The binder covers a patch of the addiction module toxin RelE made up of a helical face, a short strand and the adjoining loops, where hydrophobic side chains lie among lysines and arginines.

Target sequence: MADNKFDVRLDSDAAKHYKKLDNSVIPAVNKAIDELVFRADEVGKTLKNKHSTKLAGCREIKLRAIGIRIVFRITNEMVDILRIVYVLSIEHRSKDLVFKVADKRYEELRKKSKAEMPRSLLKQTEWANERKGKD

Starting minibinder, 70 residues: EKKTMSKKEFGNYAVDIDYYIEYLEKKKGEDDPLTDEGMDLADKLNAVGKGKFDVLEFRKLYRDFVKKVN

Computed backbone of the complex, before any changes:
């Protein structure tokens, strides 16, 4: 197995919304998130600051076959040798909504102390245990 | 060759097709016919998931598309 490059964390509200998604989209969403562990710096389109959102530094994965958009951010923070990646939003909804949600969630995350940040995030391993379809 | 598509296979196609589209948009542009073909494949995969498009035909179209990209 290839070694992990990233410590992927999901915003707890993003993970909560994921649980409401239809079973038909879950395999693709799971695969996309799992691949971030190895390839977060290789996948997705980089976002720019536009209009009412400040998303420079974030990336977007579009899953056209299932109508899902995922916004995530590669940070400069580390756990051991793994760079931390925040998954900020997973939404069916329009591009504008997914970006506004991601922008707000990242802004709230930045206001927290470093000790507080891990508690507002769900590690990928914990999210894997909460995945829809395990039930 | 199986006439049904597993959940894992579907998920792999869904992710990989969009990564190909992203690559083509950067290299050839949004309006390039090959980029359009990738978008059409995403629509067809959606239809496969709904039981509205033949799995064997989808796999053939996907293989042909990947050959053109590579």
């Amino acid at each position: 197995m290839a070694d992990n490059k990233f410590d992927v964390r999901l915003d707890s509200d993003a993970a909560k919304h994921y649980k409401k998604l239809d079973n038909s989209v879950i395999p693709a969403v799971n695969k996309a998130i799992d691949e971030l562990v190895f390839r977060a710096d290789e996948v997705g389109k980089t976002l720019k600051n536009k209009h009412s959102t400040k998303l420079a530094g974030c990336r977007e994965i579009k899953l056209r076959a299932i109508g899902i958009r995922i916004v995530f951010r590669i940070t400069n923070e580390m756990v051991d040798i793994l760079r931390i990646v925040y998954v900020l939003s997973i939404e069916h909804r329009s591009k504008d909504l997914v970006f506004k949600v991601a922008d707000k969630r990242y802004e709230e995350l930045r206001k927290k102390s470093k000790a507080e940040m891990p508690r507002s995030l769900l590690k990928q391993t914990e999210w894997a245990n909460e995945r829809k379809g395990k039930d | 060759e199986k006439k049904t598509m597993s959940k894992k296979e579907f998920g792999n196609y869904a992710v990989d097709i969009d990564y190909y589209i992203e690559y083509l948009e950067k290299k050839k542009g949004e309006d390039d016919p090959l980029t359009d073909e990738g978008m059409d494949l995403a629509d067809k995969l959606n239809a496969v998931g709904k039981g509205k498009f033949d799995v064997l035909e989808f796999r053939k179209l996907y293989r042909d598309f990947v050959k053109k990209v590579n």

The binder's first helix makes most of the contacts, stretching from target Ile66 and Ala28 to target Gly44, while its second helix rests against target Ala65. All structures and binding outcomes here are computational estimates, not measurements. Each design is made from and compared with the best one so far, the incumbent.

## Design 1: Asn46

With leucine in place of Asn46, on its second helix, the binder is less likely to bind, by the model. Asparagine lies against target Ala65 and hydrogen-bonds to its backbone. Leucine cannot make that bond and is bulkier, but the variant has no reliable pose to show whether either difference matters.

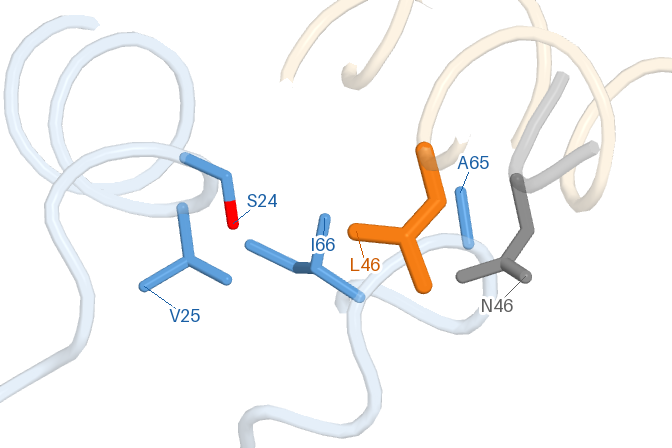
Leucine (orange) in place of binder Asn46 (gray), with target Ser24, Val25, Ala65 and Ile66 in blue. Only one of the repeated predictions is pictured each time, with dashes for its possible hydrogen bonds; the text goes by what most predictions agree on, which may be fewer bonds.

## Design 2: Tyr19

Glutamate in place of Tyr19, on the binder's first helix, comes out behind in the prediction. Tyrosine rests on target Arg39 and Val43, whereas the glutamate variant cannot be placed with confidence. Losing the ring probably costs more than any attraction to the arginine returns.

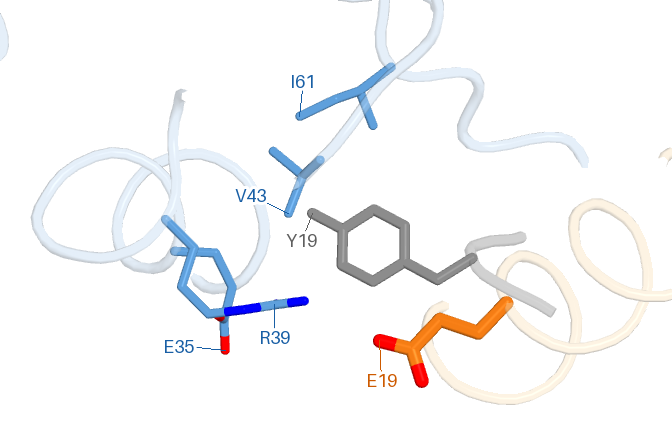
Glutamate in place of binder Tyr19, near target Glu35, Arg39, Val43 and Ile61.

## Design 3: Asn46

Tyrosine in place of binder Asn46 makes binding less likely, by the model. The asparagine's contact with target Ala65 gives way to an uncertain arrangement. Taken with the leucine result, this suggests little room for a larger side chain.

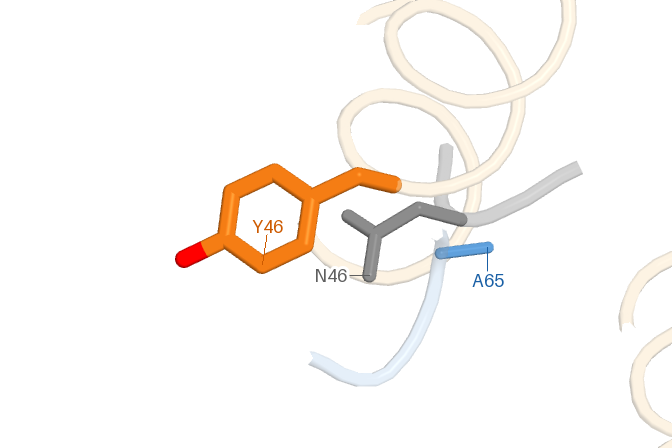
Tyrosine in place of binder Asn46, beside target Ala65.

## Design 4: Gly11

The prediction puts valine in place of Gly11, on the binder's first helix, behind the incumbent. Glycine only grazes target Pro27, Ala28 and Lys31, and valine yields no dependable pose. The binder and target helices may pass too close here to admit a branched side chain.

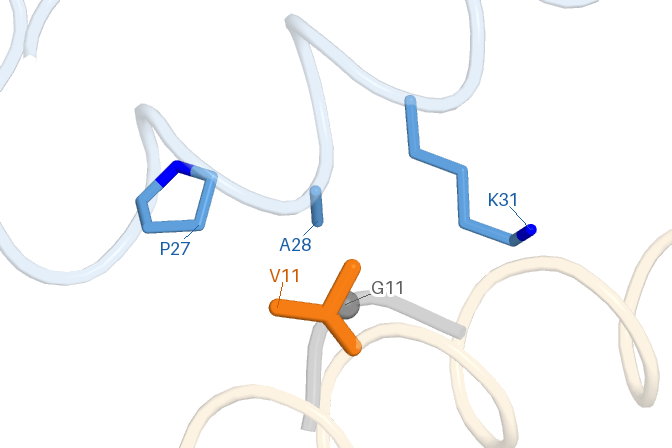
Valine in place of binder Gly11, with target Pro27, Ala28 and Lys31.

## Design 5: Ala42

Lysine in place of Ala42, on the binder's second helix, falls behind in the prediction. Alanine lightly brushes target Arg64 and Ala65. The lysine variant's placement is uncertain, but a long, positive side chain could both crowd this loop and repel the arginine.

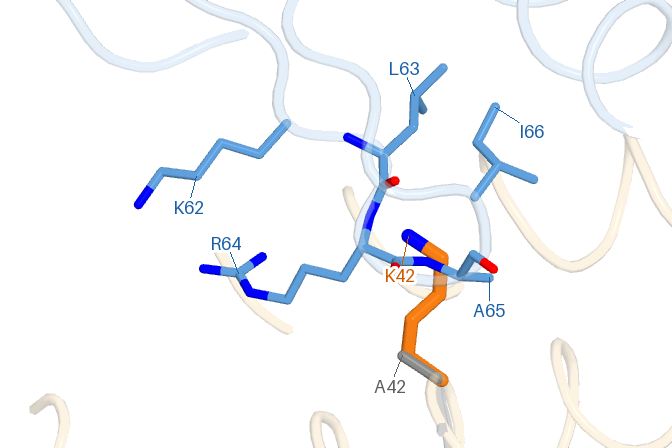
Lysine in place of binder Ala42, overlaid on the earlier pose beside target Lys62 through Ile66.

## Design 6: Asn46

With alanine in place of Asn46, the binder is far more likely to bind, by the model, and this design becomes the incumbent. Alanine keeps the contact with target Ala65 while giving up the backbone hydrogen bond. Since leucine and tyrosine both fall behind, small size appears to matter more than that bond. Alanine's strong preference for helices may also help.

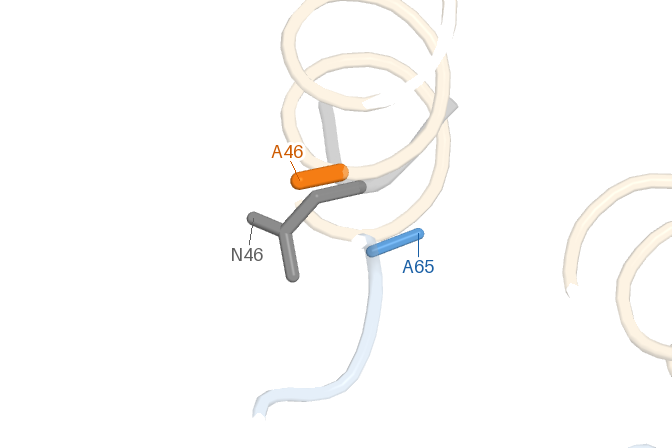
Alanine in place of binder Asn46, next to target Ala65.

## Design 7: Asp18

Tyrosine in place of Asp18, on the binder's first helix, comes out far behind in the prediction. Aspartate fits against target Leu63 and Arg64, forming both a salt bridge with the arginine and a hydrogen bond to its backbone. Tyrosine gives no trustworthy pose, plausibly because a large, neutral ring cannot reproduce that arrangement.

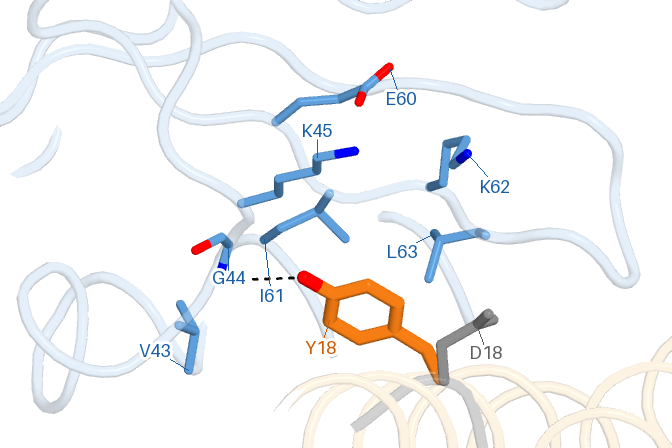
Tyrosine in place of binder Asp18, with target Val43 through Lys45 and Glu60 through Leu63.

## Design 8: Glu25

Glutamine in place of Glu25, on the binder's first helix, is about level with the incumbent in the prediction and is not kept. A salt bridge to target Arg64 dwindles to a glancing contact. That bridge seems dispensable, perhaps because binder Asp18 already pairs with the same arginine.

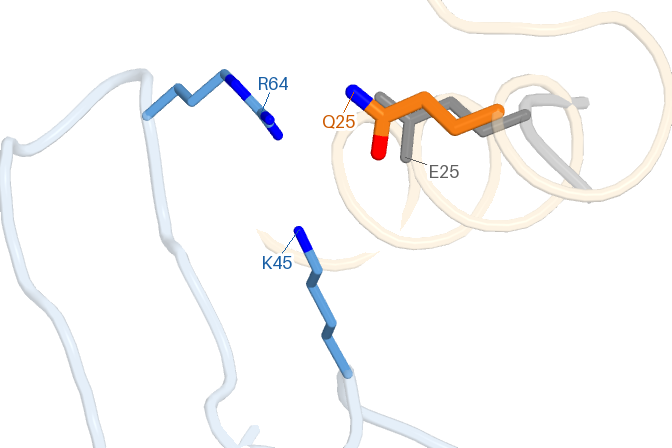
Glutamine in place of binder Glu25, near target Lys45 and Arg64.

## Design 9: Asp18

By the model, isoleucine in place of Asp18 leaves the binder far less likely to bind. No well-defined complex replaces the one in which aspartate engages target Leu63 and Arg64. Isoleucine might suit the leucine, but it can supply neither the charge nor the hydrogen bond, a likely reason for the drop.

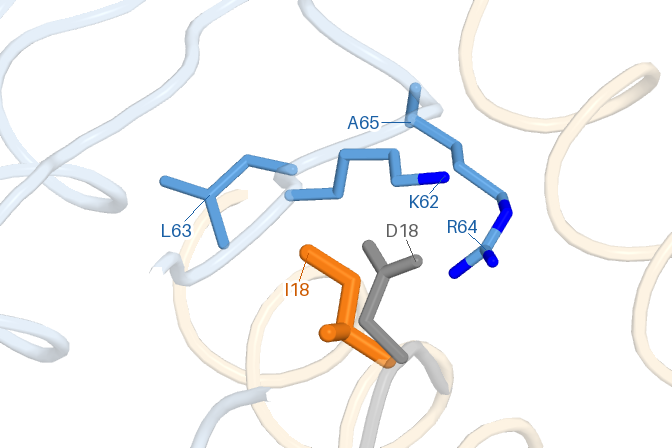
Isoleucine in place of binder Asp18, overlaid on the earlier pose with target Lys62 through Ala65.

## Design 10: Phe10

Asparagine in place of Phe10, on the binder's first helix, lands far behind in the prediction. The phenyl ring lies against target Ile66, and with asparagine the docking becomes uncertain. A short, polar amide is presumably a poor cover for this hydrophobic side chain.

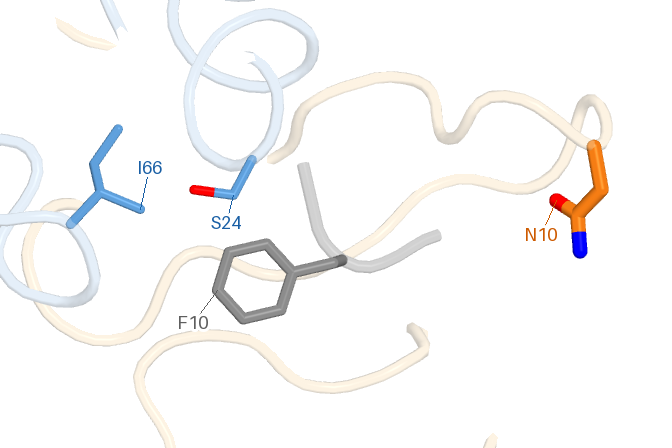
Asparagine in place of binder Phe10, superimposed on the earlier pose near target Ser24 and Ile66.

## Design 11: Ala14

Valine in place of Ala14, on the binder's first helix, comes out ahead in the prediction and joins Ala46 in the incumbent. Alanine scarcely reaches target Ala28, Leu63 and Ala65, whereas valine nestles against these and Ile66. Binder Met39 also gains contact with target Arg64. The added methyl groups appear to fill a hydrophobic hollow between the target's helix and loop.

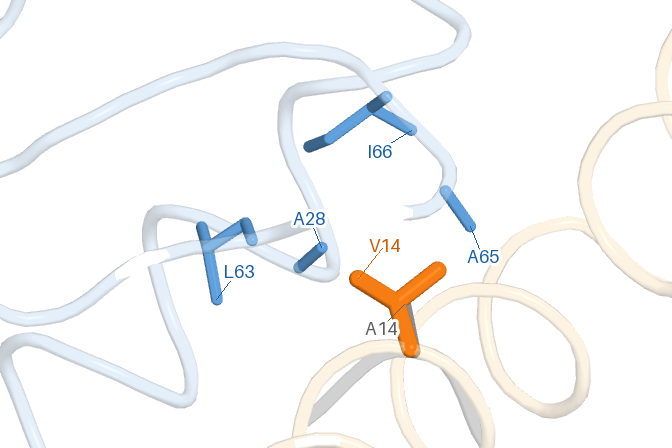
Valine in place of binder Ala14, among target Ala28, Leu63, Ala65 and Ile66.

## Design 12: Asp18

Alanine in place of binder Asp18 makes binding far less likely, by the model. Alanine still touches target Leu63 but loses the packing, salt bridge and backbone hydrogen bond with target Arg64, and binder Ile21 loses its contact with that arginine too. With small, branched and aromatic replacements all far behind, the missing carboxylate is a better explanation than crowding.

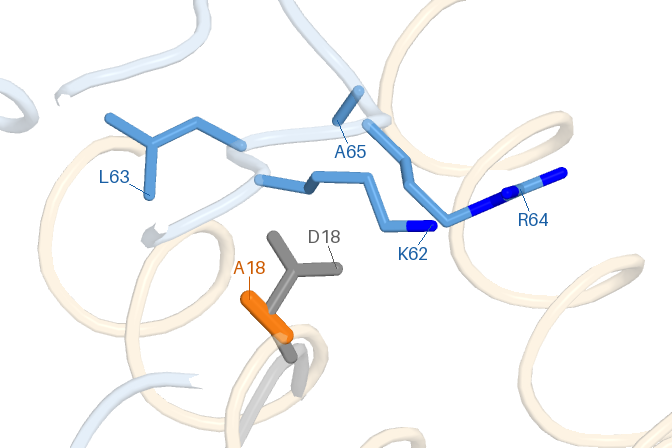
Alanine in place of binder Asp18, with target Lys62, Leu63, Arg64 and Ala65.

## Design 13: Gly11

Tyrosine in place of binder Gly11 trails far behind the incumbent in the prediction. Glycine skims target Pro27, Ala28 and Lys31, while the tyrosine variant finds no convincing fit. As with valine at this position, the sparse contacts seem to reflect a tight approach with no space to fill.

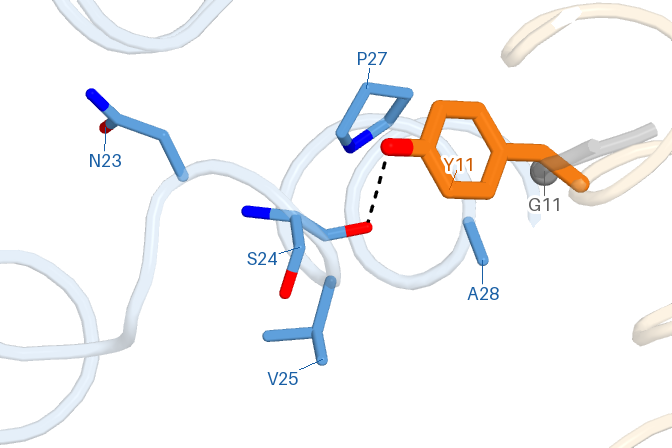
Tyrosine in place of binder Gly11, near target Asn23, Ser24, Val25, Pro27 and Ala28.

## Design 14: Tyr19

With phenylalanine in place of Tyr19, the binder is more likely to bind, by the model, and the mutation is carried forward. The ring stays against target Arg39 and Val43 and now also meets Glu35 and Ile61. Removing the hydroxyl may let it settle more closely, while preserving the aromatic surface that glutamate lacks.

Elsewhere, binder Asn12 gains contact with target Lys31, binder Ala42 meets target Arg64, and binder Asp16 no longer sits near the like charge of target Glu35. These shifts may contribute as well.

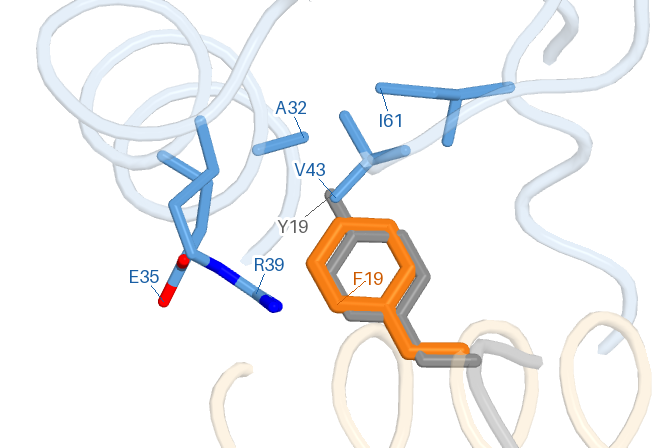
Phenylalanine in place of binder Tyr19, among target Glu35, Arg39, Val43 and Ile61.

## Design 15: Asp36

Lysine in place of Asp36, on the binder's second helix, leaves the prediction essentially unchanged, and the incumbent stands. Neither side chain has a persistent contact with the target. A salt bridge between binder Glu30 and target Lys45 disappears at no evident cost.

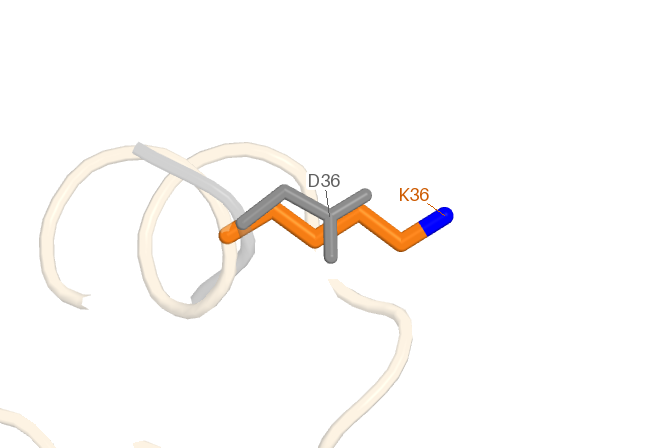
Lysine in place of binder Asp36, with no target residue close enough to draw.

## Design 16: Glu25

With leucine in place of Glu25, the binder is about as likely to bind, by the model, so glutamate stays. The salt bridge to target Arg64 becomes a faint touch, as it does with glutamine. Binder Glu22 also loses its hydrogen bond to the backbone of target Gly44, and binder Glu30 its bridge to target Lys45, suggesting that these polar links add little.

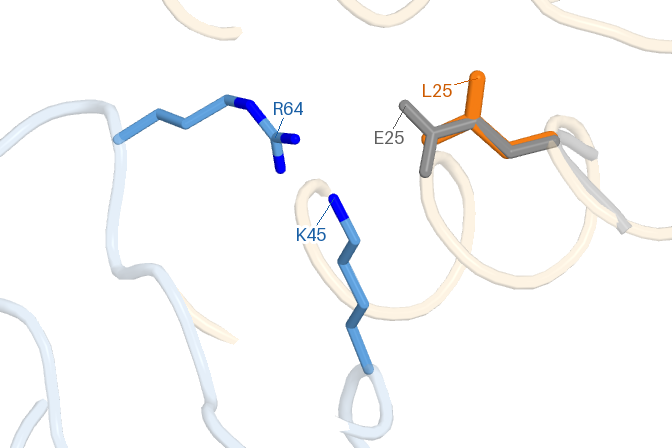
Leucine in place of binder Glu25, beside target Lys45 and Arg64.

## Design 17: Glu30

Lysine in place of Glu30, in a binder loop, comes out roughly even in the prediction and is not adopted. The salt bridge with target Lys45 turns into a close approach of positive charges, and binder Glu25 loses its bridge to target Arg64. The contacts alone do not explain this tolerance, though water may screen the repulsion.

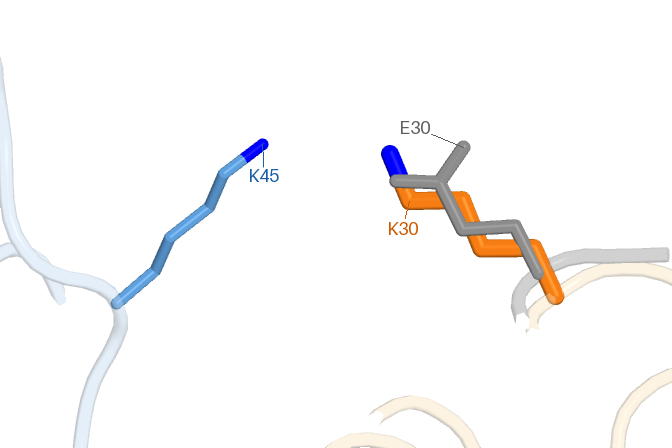
Lysine in place of binder Glu30, near target Lys45.

## Design 18: Asn12

Aspartate in place of Asn12, on the binder's first helix, is about tied in the prediction, leaving the incumbent in place. Simple contact with target Lys31 becomes a salt bridge. The cost of stripping water from the charges may offset their attraction.

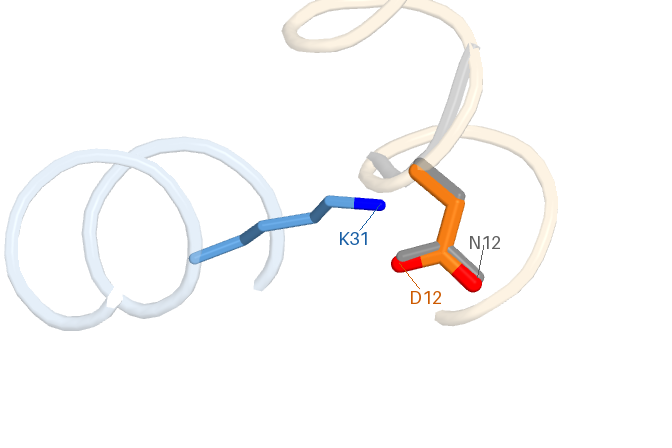
Aspartate in place of binder Asn12, next to target Lys31.

## The resulting binder

The best overall is design 14, which is far more likely to bind than the starting design, by the model. It carries valine in place of Ala14, phenylalanine in place of Tyr19 and alanine in place of Asn46, and its interface is predicted with confidence.

Final sequence: EKKTMSKKEFGNYVVDIDFYIEYLEKKKGEDDPLTDEGMDLADKLAAVGKGKFDVLEFRKLYRDFVKKVN

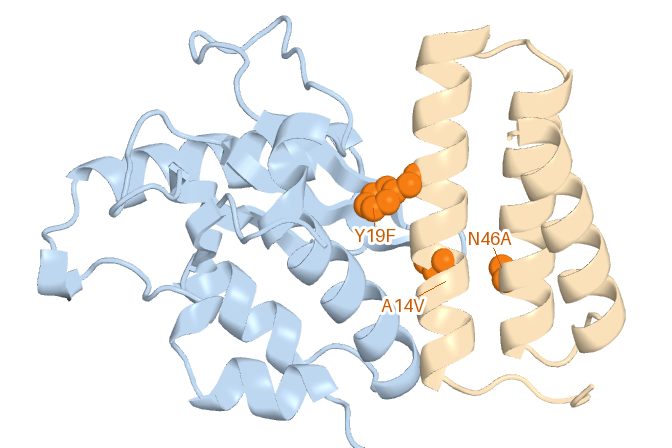
The whole final complex, with the target pale blue, the binder pale orange and the side chains that differ from the start as orange spheres.

## What this surface asks of a binder

The predictions favor a closely fitted hydrophobic face with an acidic anchor. That anchor is binder Asp18, which engages both the charge and the backbone of target Arg64. Around it, they favor binder Phe10 over target Ile66, binder Val14 in the hollow lined by target Ala28, Leu63, Ala65 and Ile66, and binder Phe19 against target Glu35, Arg39, Val43 and Ile61.

Where the chains pass closely, the predictions favor small binder residues: glycine at 11 and alanine at 42 and 46. They argue against bulk at those positions, against trading the rings at 10 and 19 for short polar side chains, and against removing the carboxylate at 18. The charge changes tried at binder positions 12, 25, 30 and 36 make little predicted difference, so extra salt bridges appear to matter less than preserving the anchor and fitting the surface around it.